The starting design was a 63-residue minibinder directed at a UPF0302 domain-containing protein from Bacillus. Nothing here rests on binding measurements; every structure and effect is a computed prediction.

Target sequence: MKHVPIDKKQVFMDFLLRNVLSRDDEGYRLLYTFNKYEKFAARMHFVENAQEFPYGIKISEVSSGDSEFIFHKHGEIVTESFSAFDHFNENTEEPIYIQINFTGKYSNELYREVVEDDDCTLTPYLNEEDRAEIDRFIKYQLIDYALDTKNEEMFRELISN

Starting design: MVEELKKNIDKLKKNKDMSKETYVIQANFLLNFIELESDYFEDEEAEEFKKTLIDLKEKKLKQ

The binder lay against a largely helical site, mainly through its second helix. Its I25, F29, F33 and L36 covered a surface rich in aromatic residues, including target Y28, Y32, Y37, F40, F82 and F85. From the first helix, binder E4 and N8 touched target F82, and binder K11 formed a salt bridge with target D86. Each step changed the best design so far, called the template.

In step 1, the E4->Q/I25->F change was predicted to decrease affinity sharply. No reliable pose emerged. Binder E4, in the first helix, had been near the like-charged target E80, so a neutral glutamine seems the milder substitution. Binder I25 had fitted against target Y37, K39 and F40, where a phenyl ring may have been too bulky.

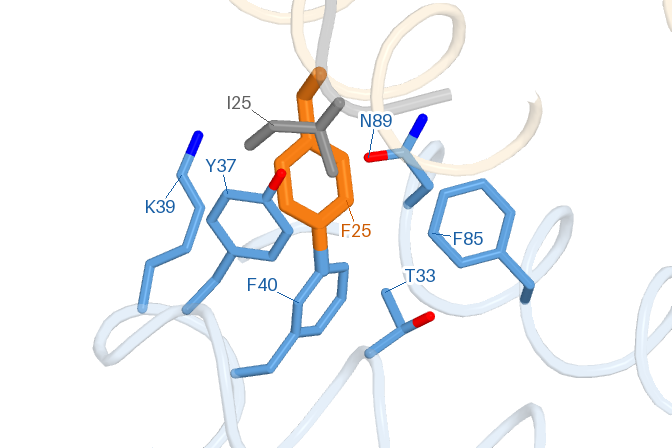
I25->F near target Y37, K39 and F40; in close-ups, old side chains are gray, new ones orange and target residues blue. Here and below, any dashes link polar atoms that lie close in one sampled model; the text counts only contacts that most of the models share.

With F33->S/E37->L in place in step 2, the binder was predicted to outbind the template. In the second helix, serine only grazed target R29 and F82, which F33 had rested on. Leucine kept contact with target R29, giving up the glutamate's salt bridge but also its closeness to the acidic target D24. Binder Y40 gained a hydrogen bond to D24, binder L5 reached target F82, and binder N32 switched its hydrogen bond from target K36 to T33. Less crowding or less repulsion could explain the gain. This variant became the template.

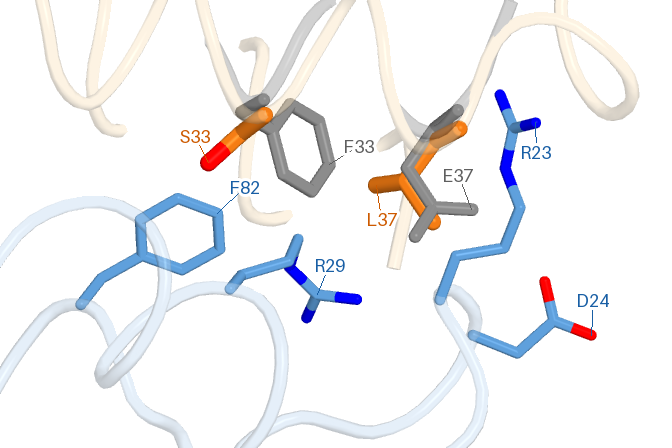
F33->S and E37->L with target R23, D24, R29 and F82.

Owing to E21->K/N28->V/L37->G in step 3, the modelled complex weakened greatly. Its pose was uncertain. Binder E21 had paired with target K39, which a lysine would be expected to repel. Valine could not keep the hydrogen bond from binder N28 to target Y37, and glycine, a poor helix former, removed the side chain lying on target R29.

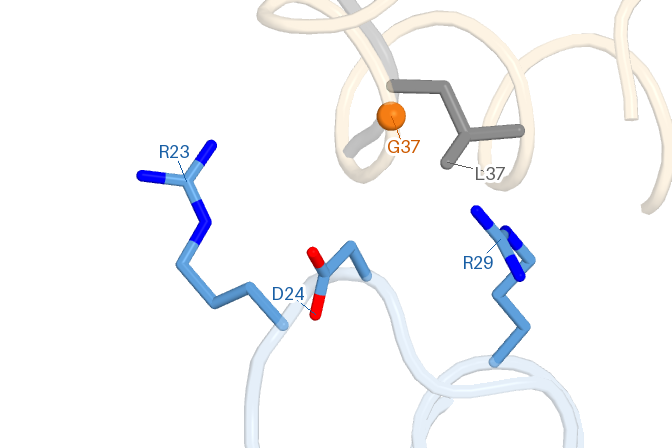
L37->G beside target R23, D24 and R29.

In step 4, the F29->K/L30->I change lowered predicted affinity steeply. The binder could not be placed with confidence. Its F29, central to the interface, had rested on target T33, F82 and F85, and its L30 on F82. Burying a charge among these rings would probably be costly, although the isoleucine may have contributed.

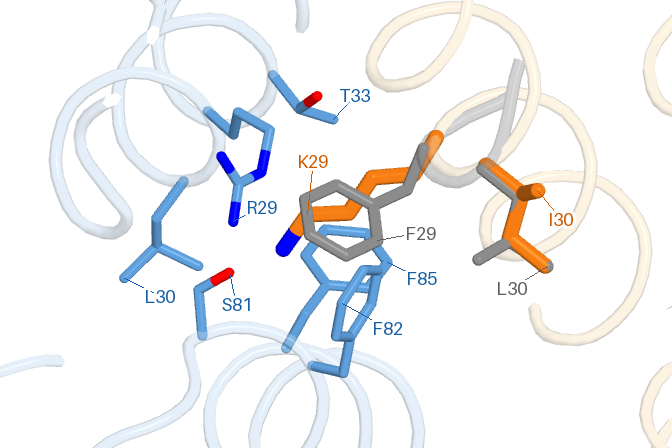
F29->K and L30->I, laid onto the earlier pose, near target T33, F82 and F85.

With F29->V/S33->I/L36->K in place in step 5, the binder appeared in the model to fall far short of the template. No dependable pose was found. Valine offered less surface to target F82 and F85, and isoleucine restored bulk where binder S33 had made little contact. Lysine replaced a leucine lying against target R23, Y28, R29 and Y32, plausibly bringing like charges together.

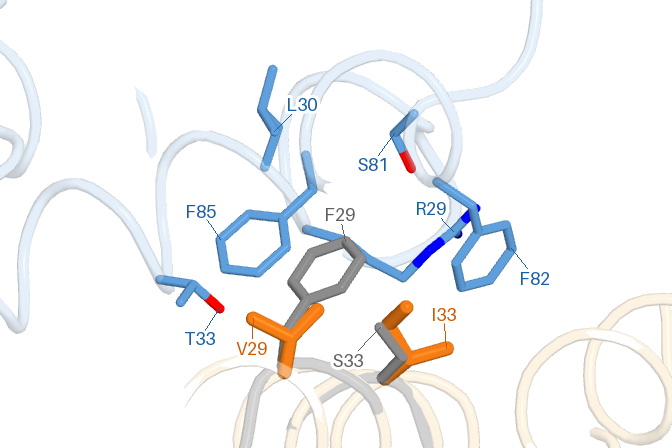
F29->V and S33->I, laid onto the earlier pose, near target R29, F82 and F85.

Owing to I25->F/F29->I/L36->G in step 6, the complex was predicted to weaken severely. The pose was again unresolved. Three hydrophobic contact residues of the second helix changed together: position 25 grew against target Y37 and F40, position 29 lost its ring beside target F82 and F85, and position 36 lost its side chain. Any of these could have spoiled the fit.

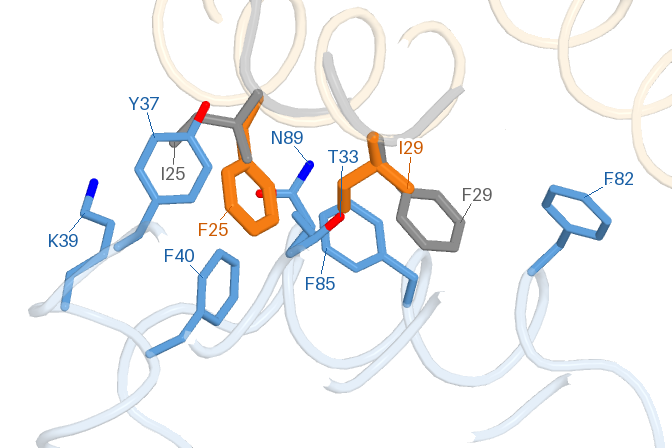
I25->F and F29->I, laid onto the earlier pose, near target Y37, F40, F82 and F85.

In step 7, the Q26->K/L36->F change increased predicted affinity. Binder K26 stayed against target F85 and traded the glutamine's hydrogen bonds to target D86 and N89 for a salt bridge with D86. Binder F36 met the same target R23, Y28, R29 and Y32 as the leucine, and its flat ring may suit tyrosine and arginine side chains better. Binder F29 also reached target R29, while binder N32 lost its hydrogen bond to target T33. Both substitutions were carried forward, their separate effects unknown.

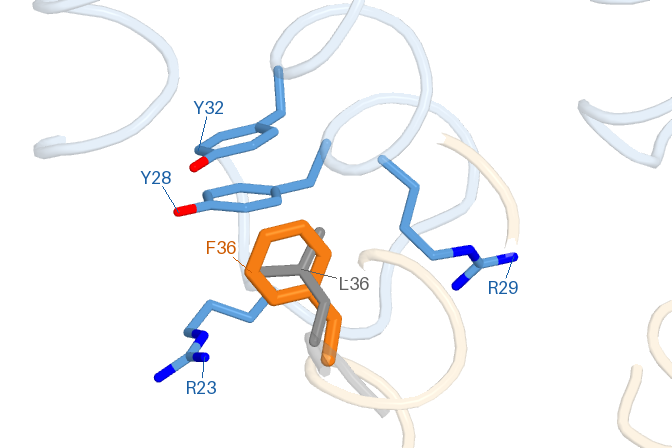
L36->F among target R23, Y28, R29 and Y32.

With E21->W/N32->K/F36->Q in place in step 8, the binder was predicted to underperform the template by a wide margin. It adopted no convincing pose. Tryptophan could not keep the salt bridge to target K39, and glutamine replaced the ring against target Y28 and Y32. Binder N32 had also touched Y32, and a lysine there may have been repelled by nearby target K36.

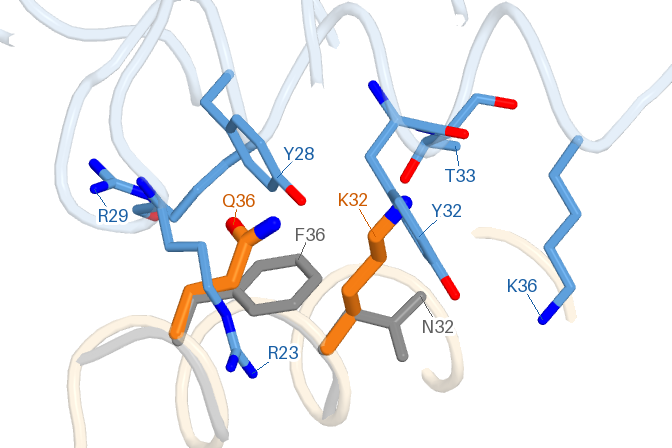
N32->K and F36->Q, laid onto the earlier pose, near target Y28, Y32 and K36.

Owing to M1->F/F29->P in step 9, the computed complex became much weaker. Its geometry was uncertain. Binder M1, at the chain's tip, had only brushed the target. Proline was the likelier cause, since it removed the ring contacting target R29, T33, F82 and F85 and would disrupt the backbone hydrogen bonds of the second helix.

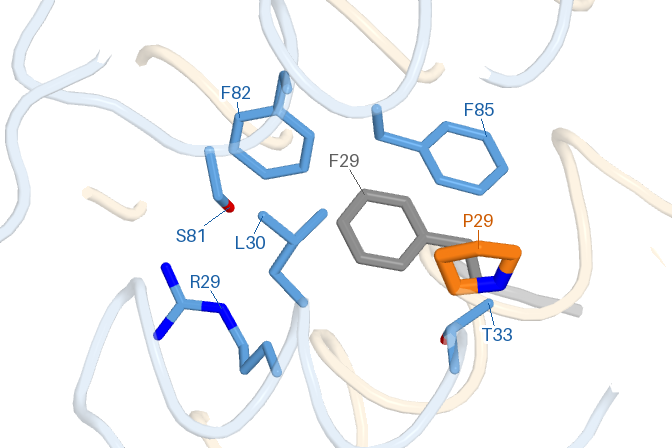
F29->P, laid onto the earlier pose, near target T33, F82 and F85.

In step 10, the E21->K/F36->L/L37->V change was predicted to cut affinity drastically. No trustworthy pose remained. Leucine at binder position 36 had been compatible with earlier templates, which points toward the other substitutions. Lysine again reversed the charge facing target K39, and the shorter valine may have reached target D24 and R29 less well.

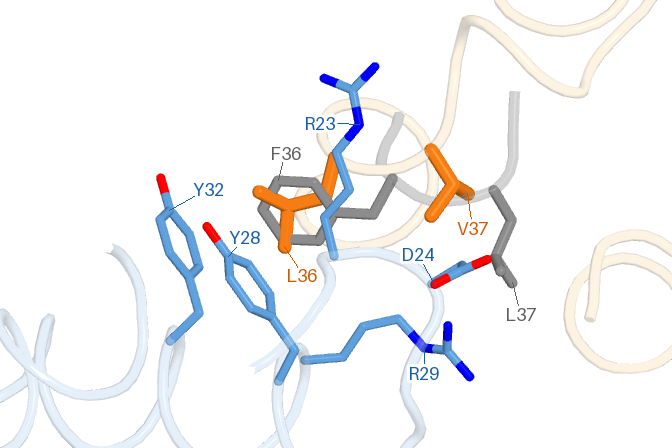
F36->L and L37->V with target R23, D24, Y28, R29 and Y32.

With E21->W/N28->V in place in step 11, the binder appeared in the prediction to underperform the template. Binder W21 still lay against target K39 but formed no salt bridge. Binder V28 lost the hydrogen bond to target Y37 and only skimmed that residue and target K36. The pose survived, suggesting that these polar contacts together helped without being essential.

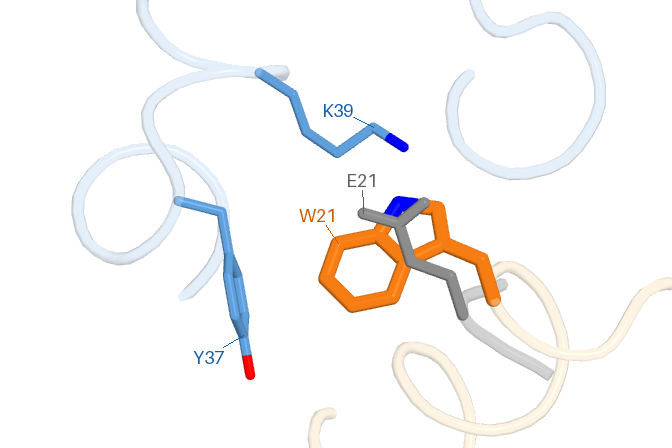
E21->W beside target Y37 and K39.

Owing to L5->K/K11->H/E35->P in step 12, the modelled complex weakened drastically. The binder's placement was unreliable. In the first helix, L5 had covered target F82, and K11 had paired with target D86, a bridge that a mostly neutral histidine would hold poorly. Binder E35 had scarcely touched target R23, but proline there could distort the second helix.

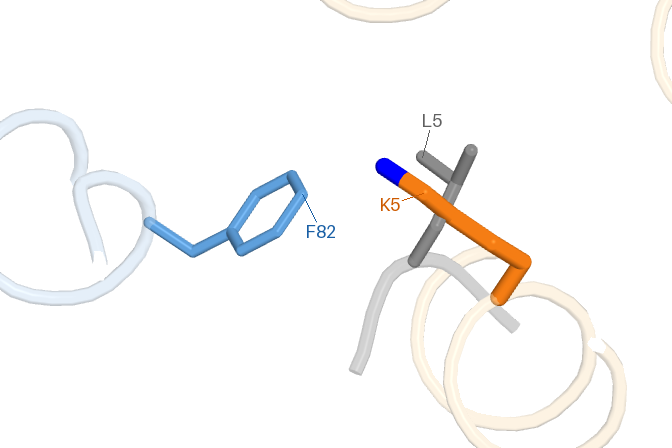
L5->K, laid onto the earlier pose, beside target F82.

In step 13, the E4->P/N8->Q/F36->D change greatly decreased predicted affinity. Binder P4 and Q8 both still touched target F82. Binder D36 gained a salt bridge with target R23 and stayed against target Y28 and R29, but lost target Y32. The charge pair may have been a poor substitute for aromatic packing, though proline could also have strained the first helix.

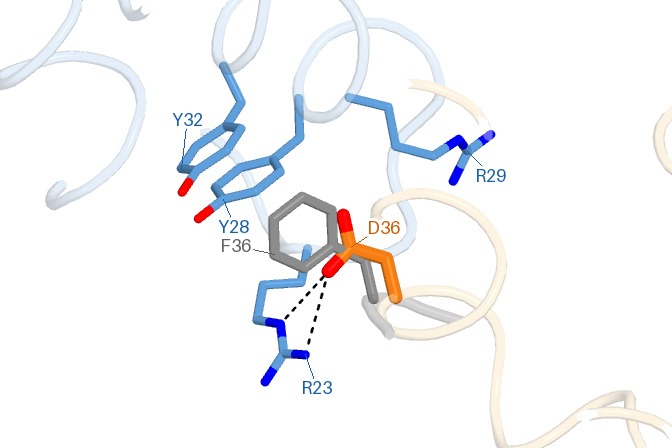
F36->D among target R23, Y28, R29 and Y32.

With T22->Q/I25->L/E35->D in place in step 14, the binder was expected to outbind the template. Binder Q22, early in the second helix, kept the threonine's packing and backbone hydrogen bond with target N89 and added a hydrogen bond to that residue's backbone. Binder L25 kept target Y37 and F40 but no longer touched F85, binder F29 gained target L30, and binder D35 made no consistent contact. The longer reach of glutamine or a better-seated helix may have helped. All three substitutions entered the template.

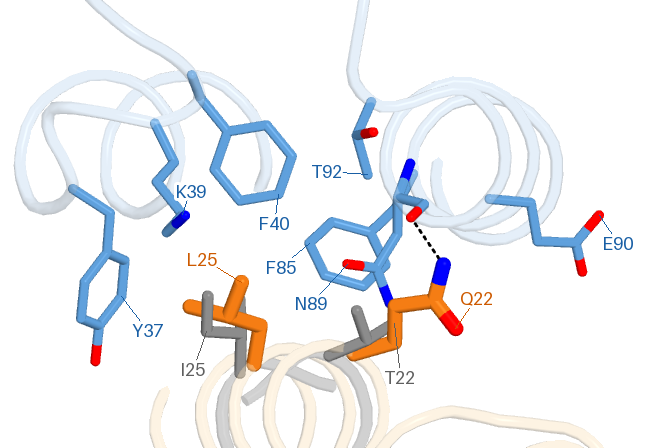
T22->Q and I25->L near target Y37, F40, F85 and N89.

Owing to N8->E/N32->D in step 15, the complex was predicted to stay about as strong as before. Binder D32 remained on target Y32 and gained a salt bridge with target K36. Binder E8 remained on target F82 but lay close to the acidic target D86, and binder E4 lost contact with F82. Gains and losses may have cancelled, and the template was kept.

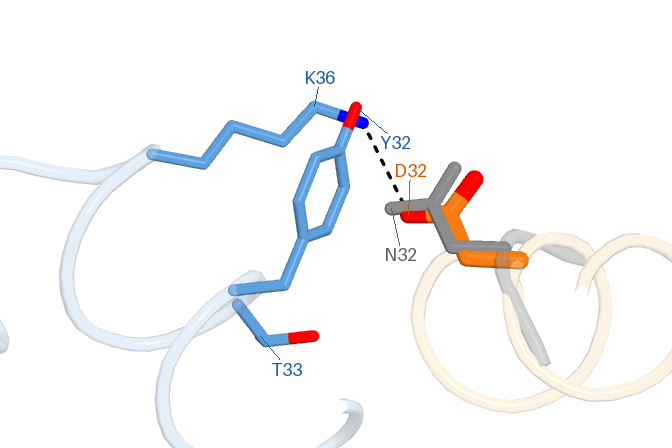
N32->D with target Y32, T33 and K36.

In step 16, the N8->E/N32->D/D39->N change left predicted affinity essentially unaltered. The bridge to target K36 and the like-charge approach to target D86 recurred. Binder position 39, further along the second helix, had no lasting target contact as either residue, consistent with its apparent lack of effect. The template was retained.

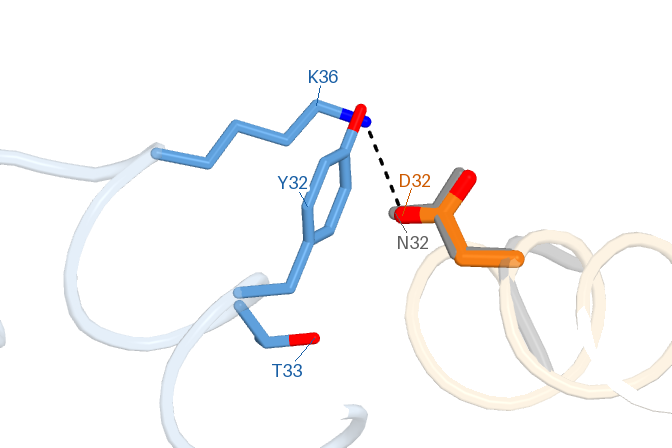
N32->D in this variant, with target Y32, T33 and K36.

The best design came from step 14 and carried T22->Q/I25->L/Q26->K/F33->S/E35->D/L36->F/E37->L. It was predicted to bind far better than the starting design, with a confidently modelled interface.

Final design: MVEELKKNIDKLKKNKDMSKEQYVLKANFLLNSIDFLSDYFEDEEAEEFKKTLIDLKEKKLKQ

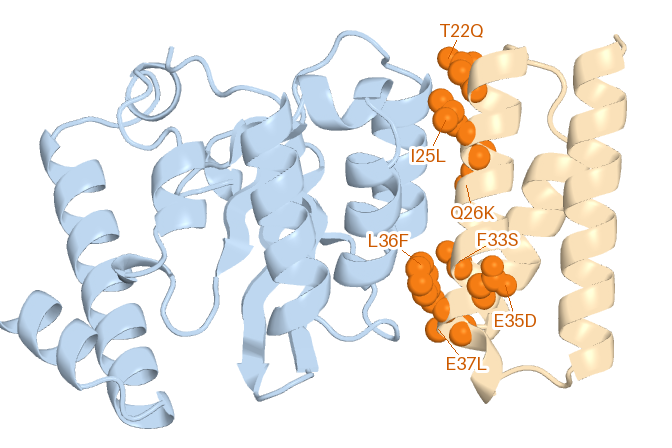
The whole final complex, with the target pale blue, the binder pale orange and side chains that differ from the start as orange spheres.

For this target, the predictions favor an intact helix presenting a hydrophobic face: phenylalanine at binder position 29 against target F82 and F85, an aliphatic residue at 25 against target Y37 and F40, and phenylalanine at 36 among target R23, Y28, R29 and Y32. The best design also had a small residue at 33, leucine at 37 beside target D24 and R29, and leucines at 5 and 30 on target F82. Around this core, the predictions favor matched polar partners: binder E21 for target K39, binder K11 and K26 for target D86, binder Q22 for target N89 and binder N28 for target Y37.

Features to avoid, judging by the poorer predictions, are loss of the ring at binder position 29, phenylalanine at 25, lysine at 21, polar or charged residues at 36, and proline or glycine in the contacting helices. An added salt bridge did not by itself ensure a better prediction. Because every step combined substitutions, these preferences remain inferences rather than isolated effects.